A binder at this site had to meet several kinds of chemistry at once: exposed arginines and acidic groups, glutamines offering hydrogen bonds, and nonpolar patches spread over helices and loops. The target was a DinB family protein from Nocardiaceae, possibly a single domain of it, and the starting design was a minibinder of 94 residues. All structures and binding effects described here were computed, and none was measured in a laboratory.

Target sequence: MVSVADESLAAIQAILSDMTAEQANRVPDLPGANSPYAIGAHCVGMADYWGGSLIAGLRIPRDRDSEFRAHGDPQQLCAELTRIRNELPQHVAIALTEGVRDRTPAGTTRGDTARTASATWMLLHIVRELSQHLGQLEIIRDVLSTDR

Starting binder: MKEELMKEIREFMDKVFEEKGNESTEELFFTIYYRFAARFSLRFMPELQKEKGDPNLKEGDMTDDDLDKFDEVFDELLVDFVKLFIKVAKEYNQ

Here is the predicted structure of the unmutated complex.
């Protein structure tokens, strides 16, 4: 669990760190796709929501919609991903020993799910989100390699 | 969408197992799982766009109901994915 999520985050960081700001902020020509920067911003906001606010009881503000409009320096985003990687073991430990500390976090996305889902489901959801978005970044990276 | 996705993923699985080096079964599973999850999302979006009549709809535009449907369909296919992975892994363990 922890190792899979951490490895996914590390791979996301590696892909983003190899991009120029122009590459990271470009929306690829794929159906419904987001820029690499927006994908990374969403991974940070998603992990802060399910792991930080719900599981760990932190009150981290979230605006899900703004994550998909985000643009900026991929190196700064990698620093936020490093923070998530450092916090992840504690969030997993809380989930396994206590469950969900705060079911009423700020930024009320997926409110019914936040109220009812198990801590185990929240951990698995984090893994799925990271895996989905890592896979999307891998596809984008491969496209950039062929387009030179 | 479901049948096309699973066919695509089977082809990718075959490639991964044929080209593998010393990777563990767990490493191979997640390599393929990352592709499955990504390809699912990329195939799901055009279907959602058609259903809602919005060809410009993006992931950020998904409502809580859309996200719930995404998760429900993904979870159904995940069972099929795991069964497929186990089957293919056994075939290559010969």
């Amino acid at each position: 669990m922890v190792s899979v999520a951490d490895e996914s985050l590390a791979a996301i960081q590696a892909i983003l760190s190899d991009m120029t700001a122009e590459q990271a902020n470009r929306v690829p020509d794929l159906p419904g796709a987001n820029s690499p920067y927006a994908i990374g911003a969403h991974c940070v906001g998603m992990a802060d929501y399910w792991g930080g606010s719900l599981i760990a009881g932190l009150r981290i503000p979230r605006d899900r919609d703004s994550e998909f409009r985000a643009h900026g320096d991929p190196q700064q985003l990698c620093a936020e991903l490093t923070r998530i990687r450092n916090e992840l073991p504690q969030h997993v430990a809380i989930a396994l020993t206590e469950g969900v500390r705060d079911r009423t976090p700020a930024g009320t996305t997926r409110g019914d799910t936040a109220r009812t889902a198990s801590a185990t489901w929240m951990l698995l959801h984090i893994v799925r989100e990271l895996s989905q978005h890592l896979g999307q970044l891998e596809i984008i990276r491969d496209v950039l390699s062929t387009d030179r | 969408m479901k049948e096309e996705l699973m066919k695509e993923i089977r082809e990718f699985m075959d490639k991964v197992f044929e080209e593998k080096g010393n990777e563990s079964t767990e490493e191979l599973f997640f390599t393929i799982y990352y592709r499955f999850a990504a390809r699912f999302s990329l195939r799901f979006m055009p279907e959602l766009q058609k259903e809602k009549g919005d060809p410009n709809l993006k992931e950020g535009d998904m409502t809580d109901d859309d996200l719930d449907k995404f998760d429900e369909v993904f979870d159904e296919l995940l069972v099929d994915f795991v069964k497929l992975f186990i089957k293919v892994a056994k075939e290559y363990n010969q």

The binder faced the target with its second and third helices and the loop between them. Each variant was made from the running best and compared with it. Swaps always refer to the binder.

## Variant 1: L42→A, L57→I, D68→E

L42 in helix 2 grazed target P31 and I139, loop residue L57 had no lasting contact, and D68 in helix 3 formed a salt bridge with target R110. For predicted binding, the three swaps together were inconsequential and were not kept. A42 and I57 made no stable contact, while E68 only brushed target R110 and T113. That particular salt bridge seemed dispensable, at least in this combination.

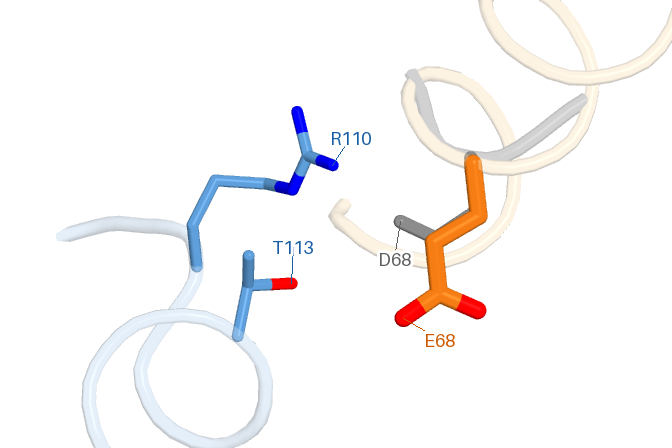
D68→E near target R110 and T113, with the old side chain gray, the new one orange and target residues blue. These views use one predicted model apiece and draw its polar contacts as dashes; a bond that most other predictions lack is treated as absent in the text.

## Variant 2: Y34→N, P46→L, D64→Y

In helix 2, Y34 hydrogen-bonded to target S8 and lay against S131 and L134, while P46 touched target P31. D64 in helix 3 met target R110 and hydrogen-bonded to its backbone. The swaps left an equally good predicted binder, so the start remained the running best. The new asparagine hydrogen-bonded to target S131, L46 still met P31, and Y64 bonded to the backbone of target T108 and T109. Gains and losses may have cancelled.

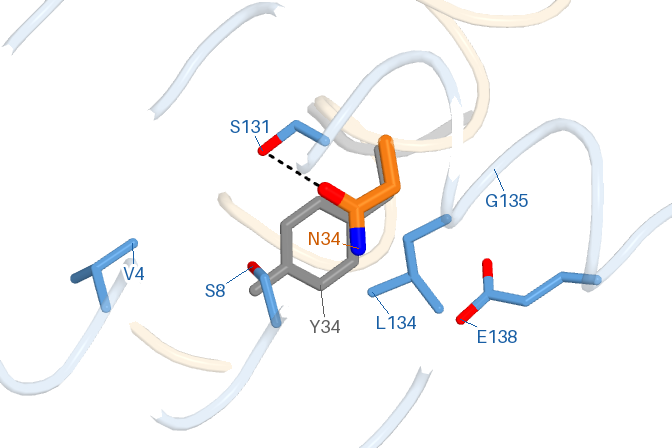
Y34→N with target S8, S131, L134 and nearby residues.

## Variant 3: L78→A

L78, in helix 3, had no lasting contact with the target. This variant was predicted to bind more tightly and became the running best. A78 made no contact either, although binder M45 now reached target G32. The smaller side chain may have let the helices settle differently, but the contacts did not establish a cause.

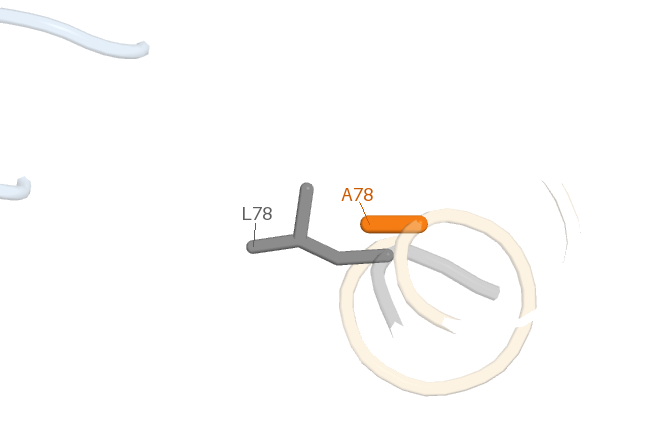
L78→A, with no target residue close enough to be drawn.

## Variant 4: R35→Y

R35 in helix 2 rested against target I139. The swap greatly hindered modelled binding and was discarded. Y35 found no stable partner, and binder M45 lost target G32. Arginine has a flexible hydrocarbon stem that can cover a nonpolar neighbor, and a rigid ring probably could not follow the same path.

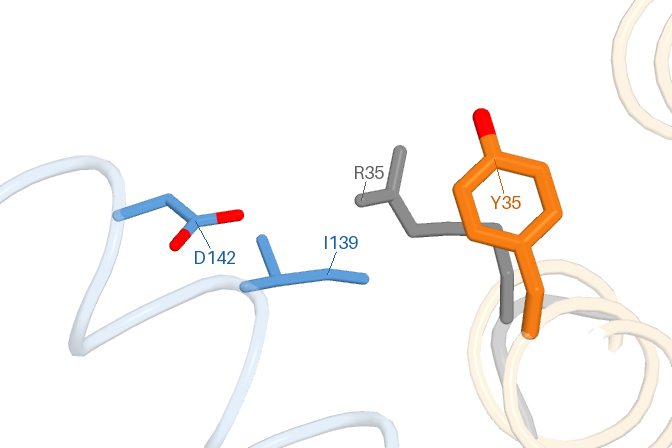
R35→Y with target I139 and D142.

## Variant 5: Y33→R, S41→D, F70→I

In helix 2, Y33 lay against target S131, and S41 touched target Q132 and hydrogen-bonded to Q136. F70 in helix 3 covered target R128 and Q132. The predicted outcome was a large loss of affinity, and the variant was dropped. R33 hydrogen-bonded to target S131 and D41 to both glutamines, but I70 fell out of contact, and binder R35, A38 and M45 each lost packing. New hydrogen bonds apparently could not repay the lost fit, though no single swap could be blamed.

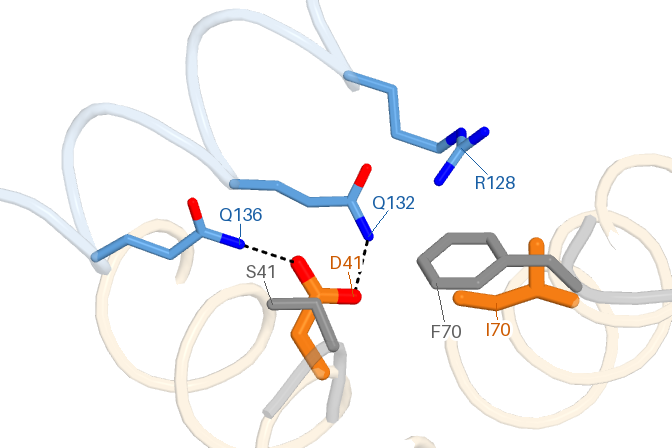
S41→D and F70→I with target R128, Q132 and Q136.

## Variant 6: Y34→R

Y34 still hydrogen-bonded to target S8 and leaned on S131 and L134. For predicted binding, this swap was beneficial, and it was carried forward. R34 gave up S8, stretched along target S131, L134 and G135, and formed a salt bridge with E138. Either the new charge pair or the removal of a bulky ring could have helped, and this swap alone could not separate the two.

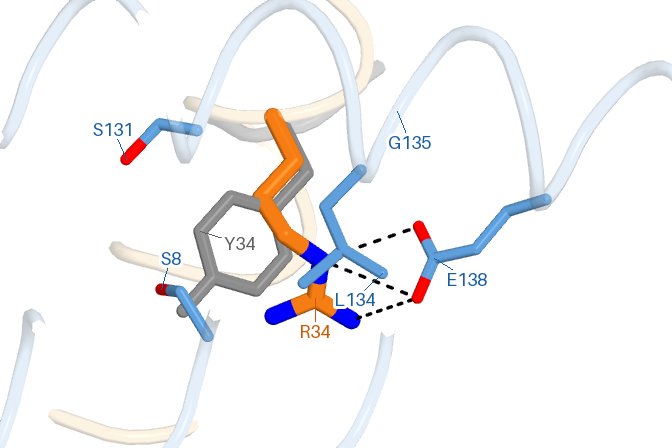
Y34→R with target S8, S131, L134, G135 and E138.

## Variant 7: A37→F

The methyl group of A37, in helix 2, sat against target Q132. The swap left a much weaker predicted binder and was rejected. F37 touched target R128 as well as Q132, but helix 3 suffered: L67 lost target R64, D68 lost its salt bridge to R110, and F70 lost R128. The ring probably crowded a space that suited a small side chain.

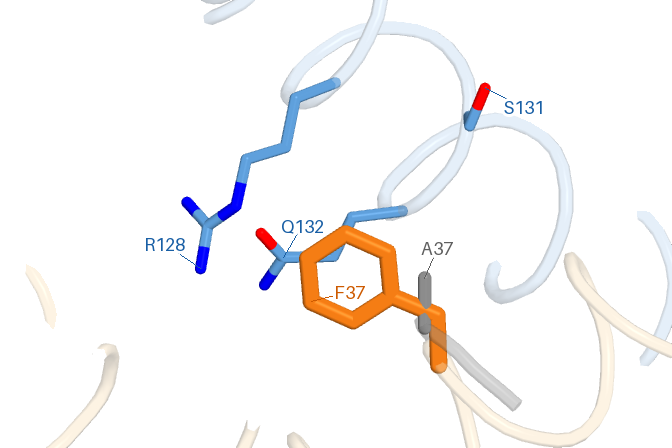
A37→F with target R128, S131 and Q132.

## Variant 8: F30→W, L42→F, P46→A

All three positions lay in helix 2. F30 touched target V4, L42 now touched target G32 and A33, and P46 touched target P31. The variant was expected to bind more tightly than the running best and replaced it. W30 spanned target V4 and V127, F42 met L30, A33 and Q136, and A46 retained P31. Binder E59 also gained a backbone hydrogen bond with target G32. Larger rings may have covered more nonpolar surface, and removing proline may have steadied the helix, but the credit belonged to the set.

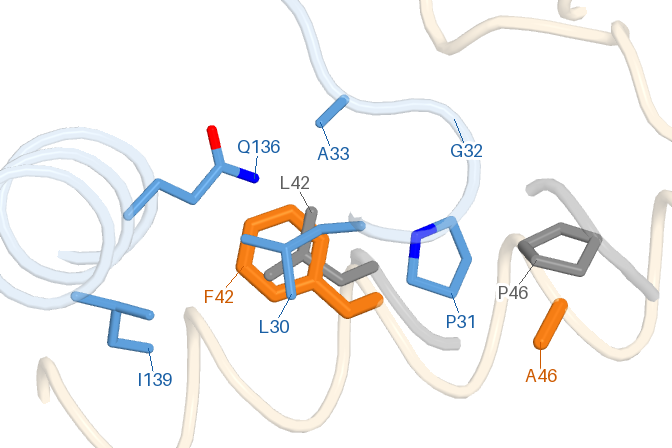
L42→F and P46→A with target L30, P31, G32, A33, Q136 and I139.

## Variant 9: D71→E

D71 in helix 3 formed salt bridges with target R110 and R128. The swap was binding-neutral in the model and was not adopted. E71 kept both bridges, although binder F70 slipped off R128. The flexible arginines could presumably accommodate a carboxylate at either length.

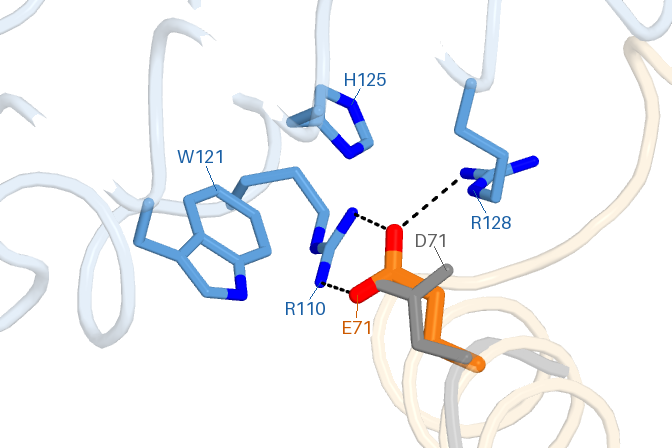
D71→E with target R110, W121, H125 and R128.

## Variant 10: E59→Y

Loop residue E59 hydrogen-bonded to target N34, H133 and the backbone of G32, touched target F68, and sat near the like charge of target E129. The prediction was essentially no change in affinity, so E59 stayed. Y59 kept the backbone bond and F68, lay against target H133, and hydrogen-bonded to Q132. Relief from charge repulsion may have been offset by the hydrogen bonds given up.

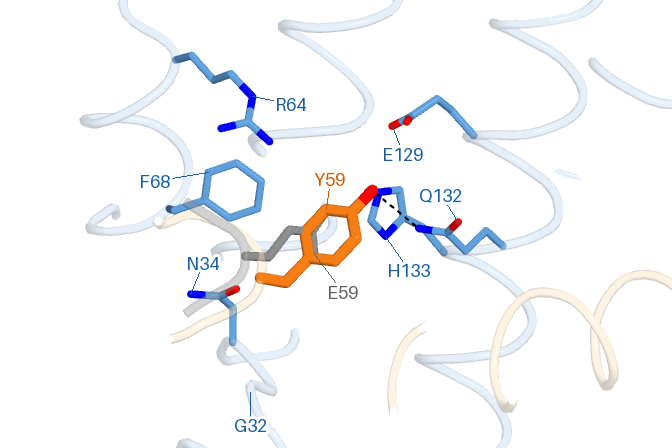
E59→Y with target G32, N34, F68, E129, Q132 and H133.

## Variant 11: Y33→F

Y33 rested against target S131. For computed binding, removing its hydroxyl was inconsequential, and tyrosine was retained. F33 made the same contact, suggesting that the ring did the work here.

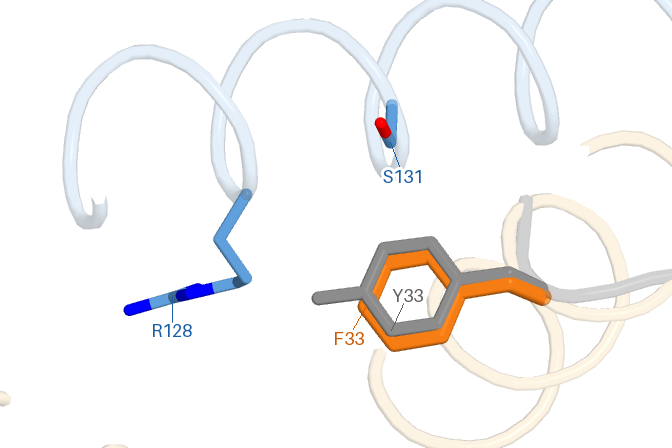
Y33→F with target R128 and S131.

## Variant 12: Y33→L, G60→L, D64→E

Y33 touched target S131, and loop residue G60 skimmed target R64, D65 and F68. D64 lay against target T109 and R110, hydrogen-bonding to both. The swaps left a weaker predicted binder and were discarded. L33 lost contact, L60 met target F68 and R69, and E64 bonded to the backbone of target D112, close to its negative side chain. Binder E59 lost its bonds to target G32 and H133. The missing ring, the altered loop and the charge repulsion were all plausible causes.

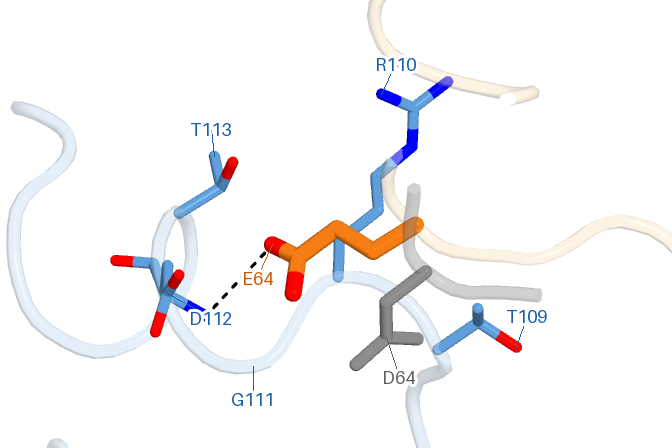
D64→E with target T109, R110, G111, D112 and T113.

## Variant 13: R34→W

R34 ran along target S131, L134 and G135 and paired with E138. This variant was predicted to bind less tightly than the running best and was set aside. W34 kept only S131 and L134, and binder L67 lost target R64. As with tyrosine, a bulky ring may have fitted poorly against this stretch of target helix.

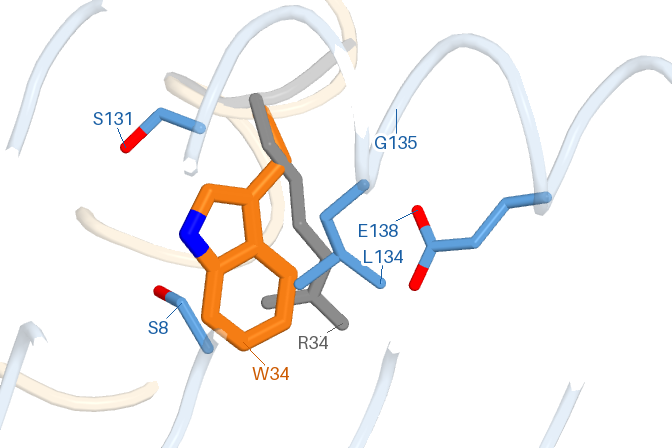
R34→W with target S8, S131, L134, G135 and E138.

## Variant 14: A46→T

A46 touched target P31. The swap neither helped nor hindered modelled binding, and alanine stayed. T46 only grazed P31, while binder F42 gained contact with it. This position seemed to place few demands on its side chain.

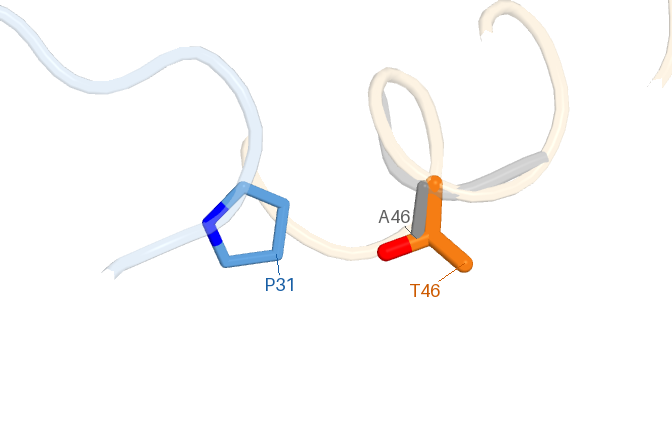
A46→T with target P31.

## Variant 15: R34→N

R34 again supplied the salt bridge to target E138 and contacts from S131 to G135. The predicted outcome was little change in affinity, and arginine was kept. The asparagine touched only target S131, hydrogen-bonding to it. The salt bridge therefore seemed optional, and the earlier gain may have come from removing tyrosine. Y34→N had shown no gain in variant 2, but other swaps there could have masked one.

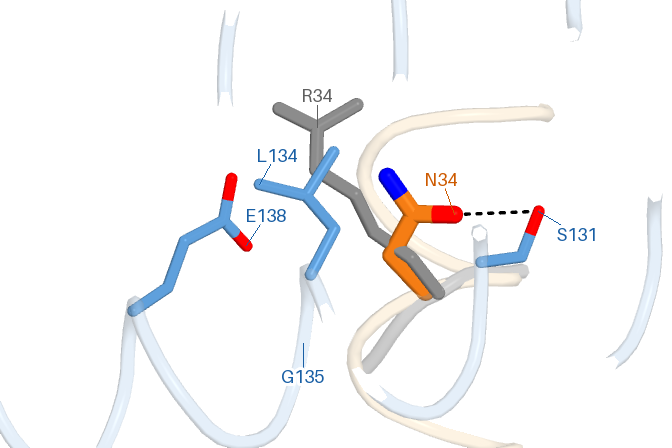
R34→N with target S131, L134, G135 and E138.

## Variant 16: D80→E

D80 in helix 3 had no lasting target contact. For predicted binding, the swap was inconsequential and was not kept. E80 also stayed clear of the target, so preserving the charge away from the interface presumably disturbed little.

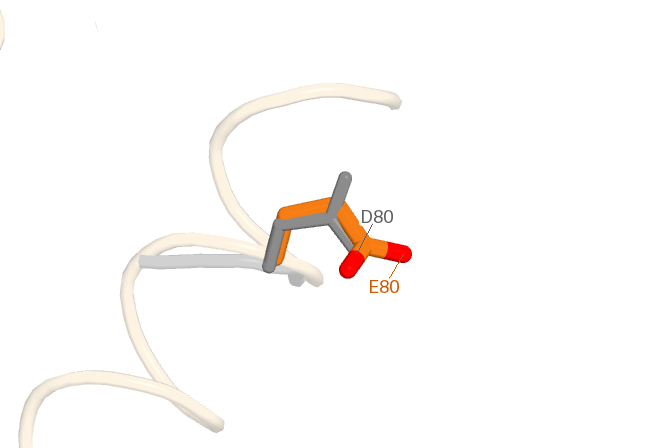
D80→E, with no target residue near enough to be shown.

## Variant 17: M45→I

M45 in helix 2 lay across target P31 and G32. The swap left a comparable predicted binder, and methionine remained. I45 merely brushed G32, and binder E59 lost its hydrogen bonds to target G32 and N34 while settling against H133. The contacts did not explain why these losses cost so little.

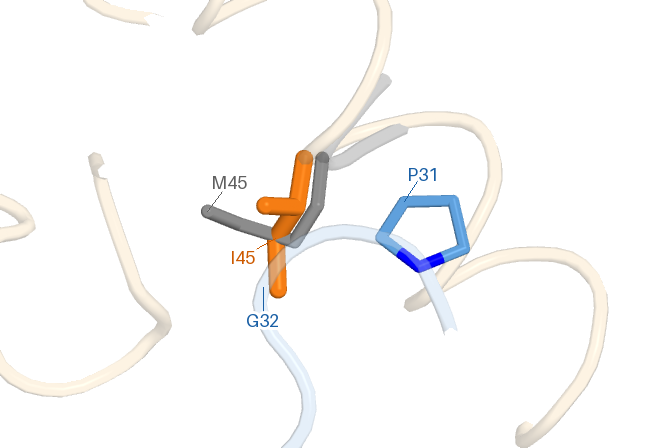
M45→I with target P31 and G32.

## Variant 18: R34→P

R34 contacted target S131, L134, G135 and E138. The proline variant was expected to bind about as tightly as the running best, which stood. P34 touched target S131 and L134, and neighboring binder R35 took over the salt bridge to E138. Proline usually strains a helix, but its compact shape and this handover may have compensated.

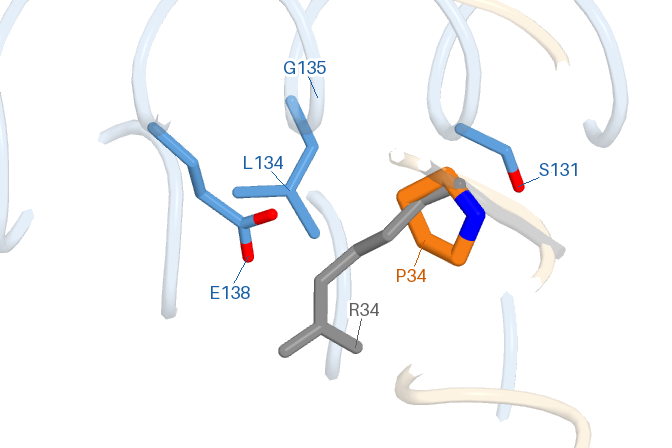
R34→P with target S131, L134, G135 and E138.

## The overall best design

Variant 8 was the overall best, carrying F30→W, Y34→R, L42→F, P46→A and L78→A. It was predicted to bind far better than the start, with a confidently modelled interface.

Final binder: MKEELMKEIREFMDKVFEEKGNESTEELFWTIYRRFAARFSFRFMAELQKEKGDPNLKEGDMTDDDLDKFDEVFDELAVDFVKLFIKVAKEYNQ

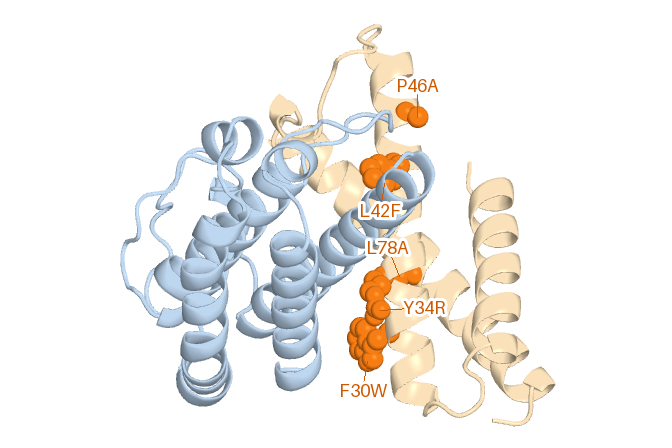
The final complex, with the target pale blue, the binder pale orange and side chains that differ from the start as orange spheres.

The predictions favored a close fit of binder helix 2 against the target helix bearing S131, Q132, Q136 and I139. That meant a small residue at binder position 37, arginine at 35 against target I139, and probably a ring at 33. Position 34 accepted arginine, asparagine or proline, while tyrosine and tryptophan fared worse than arginine. Binder W30 and F42 covered nonpolar patches near target V4 and L30, but were favored only as a set with A46. Away from the interface, alanine was preferred to leucine at 78.

On helix 3, the best model placed acids at 64, 68 and 71 toward target R110, and F70 and F74 against target R128. Either acid served at 71, and positions 45, 46 and 59 also tolerated change. The predictions argued most clearly against large rings at 34, 35 and 37, and more tentatively against trading the fit around S41 and F70 for extra hydrogen bonds.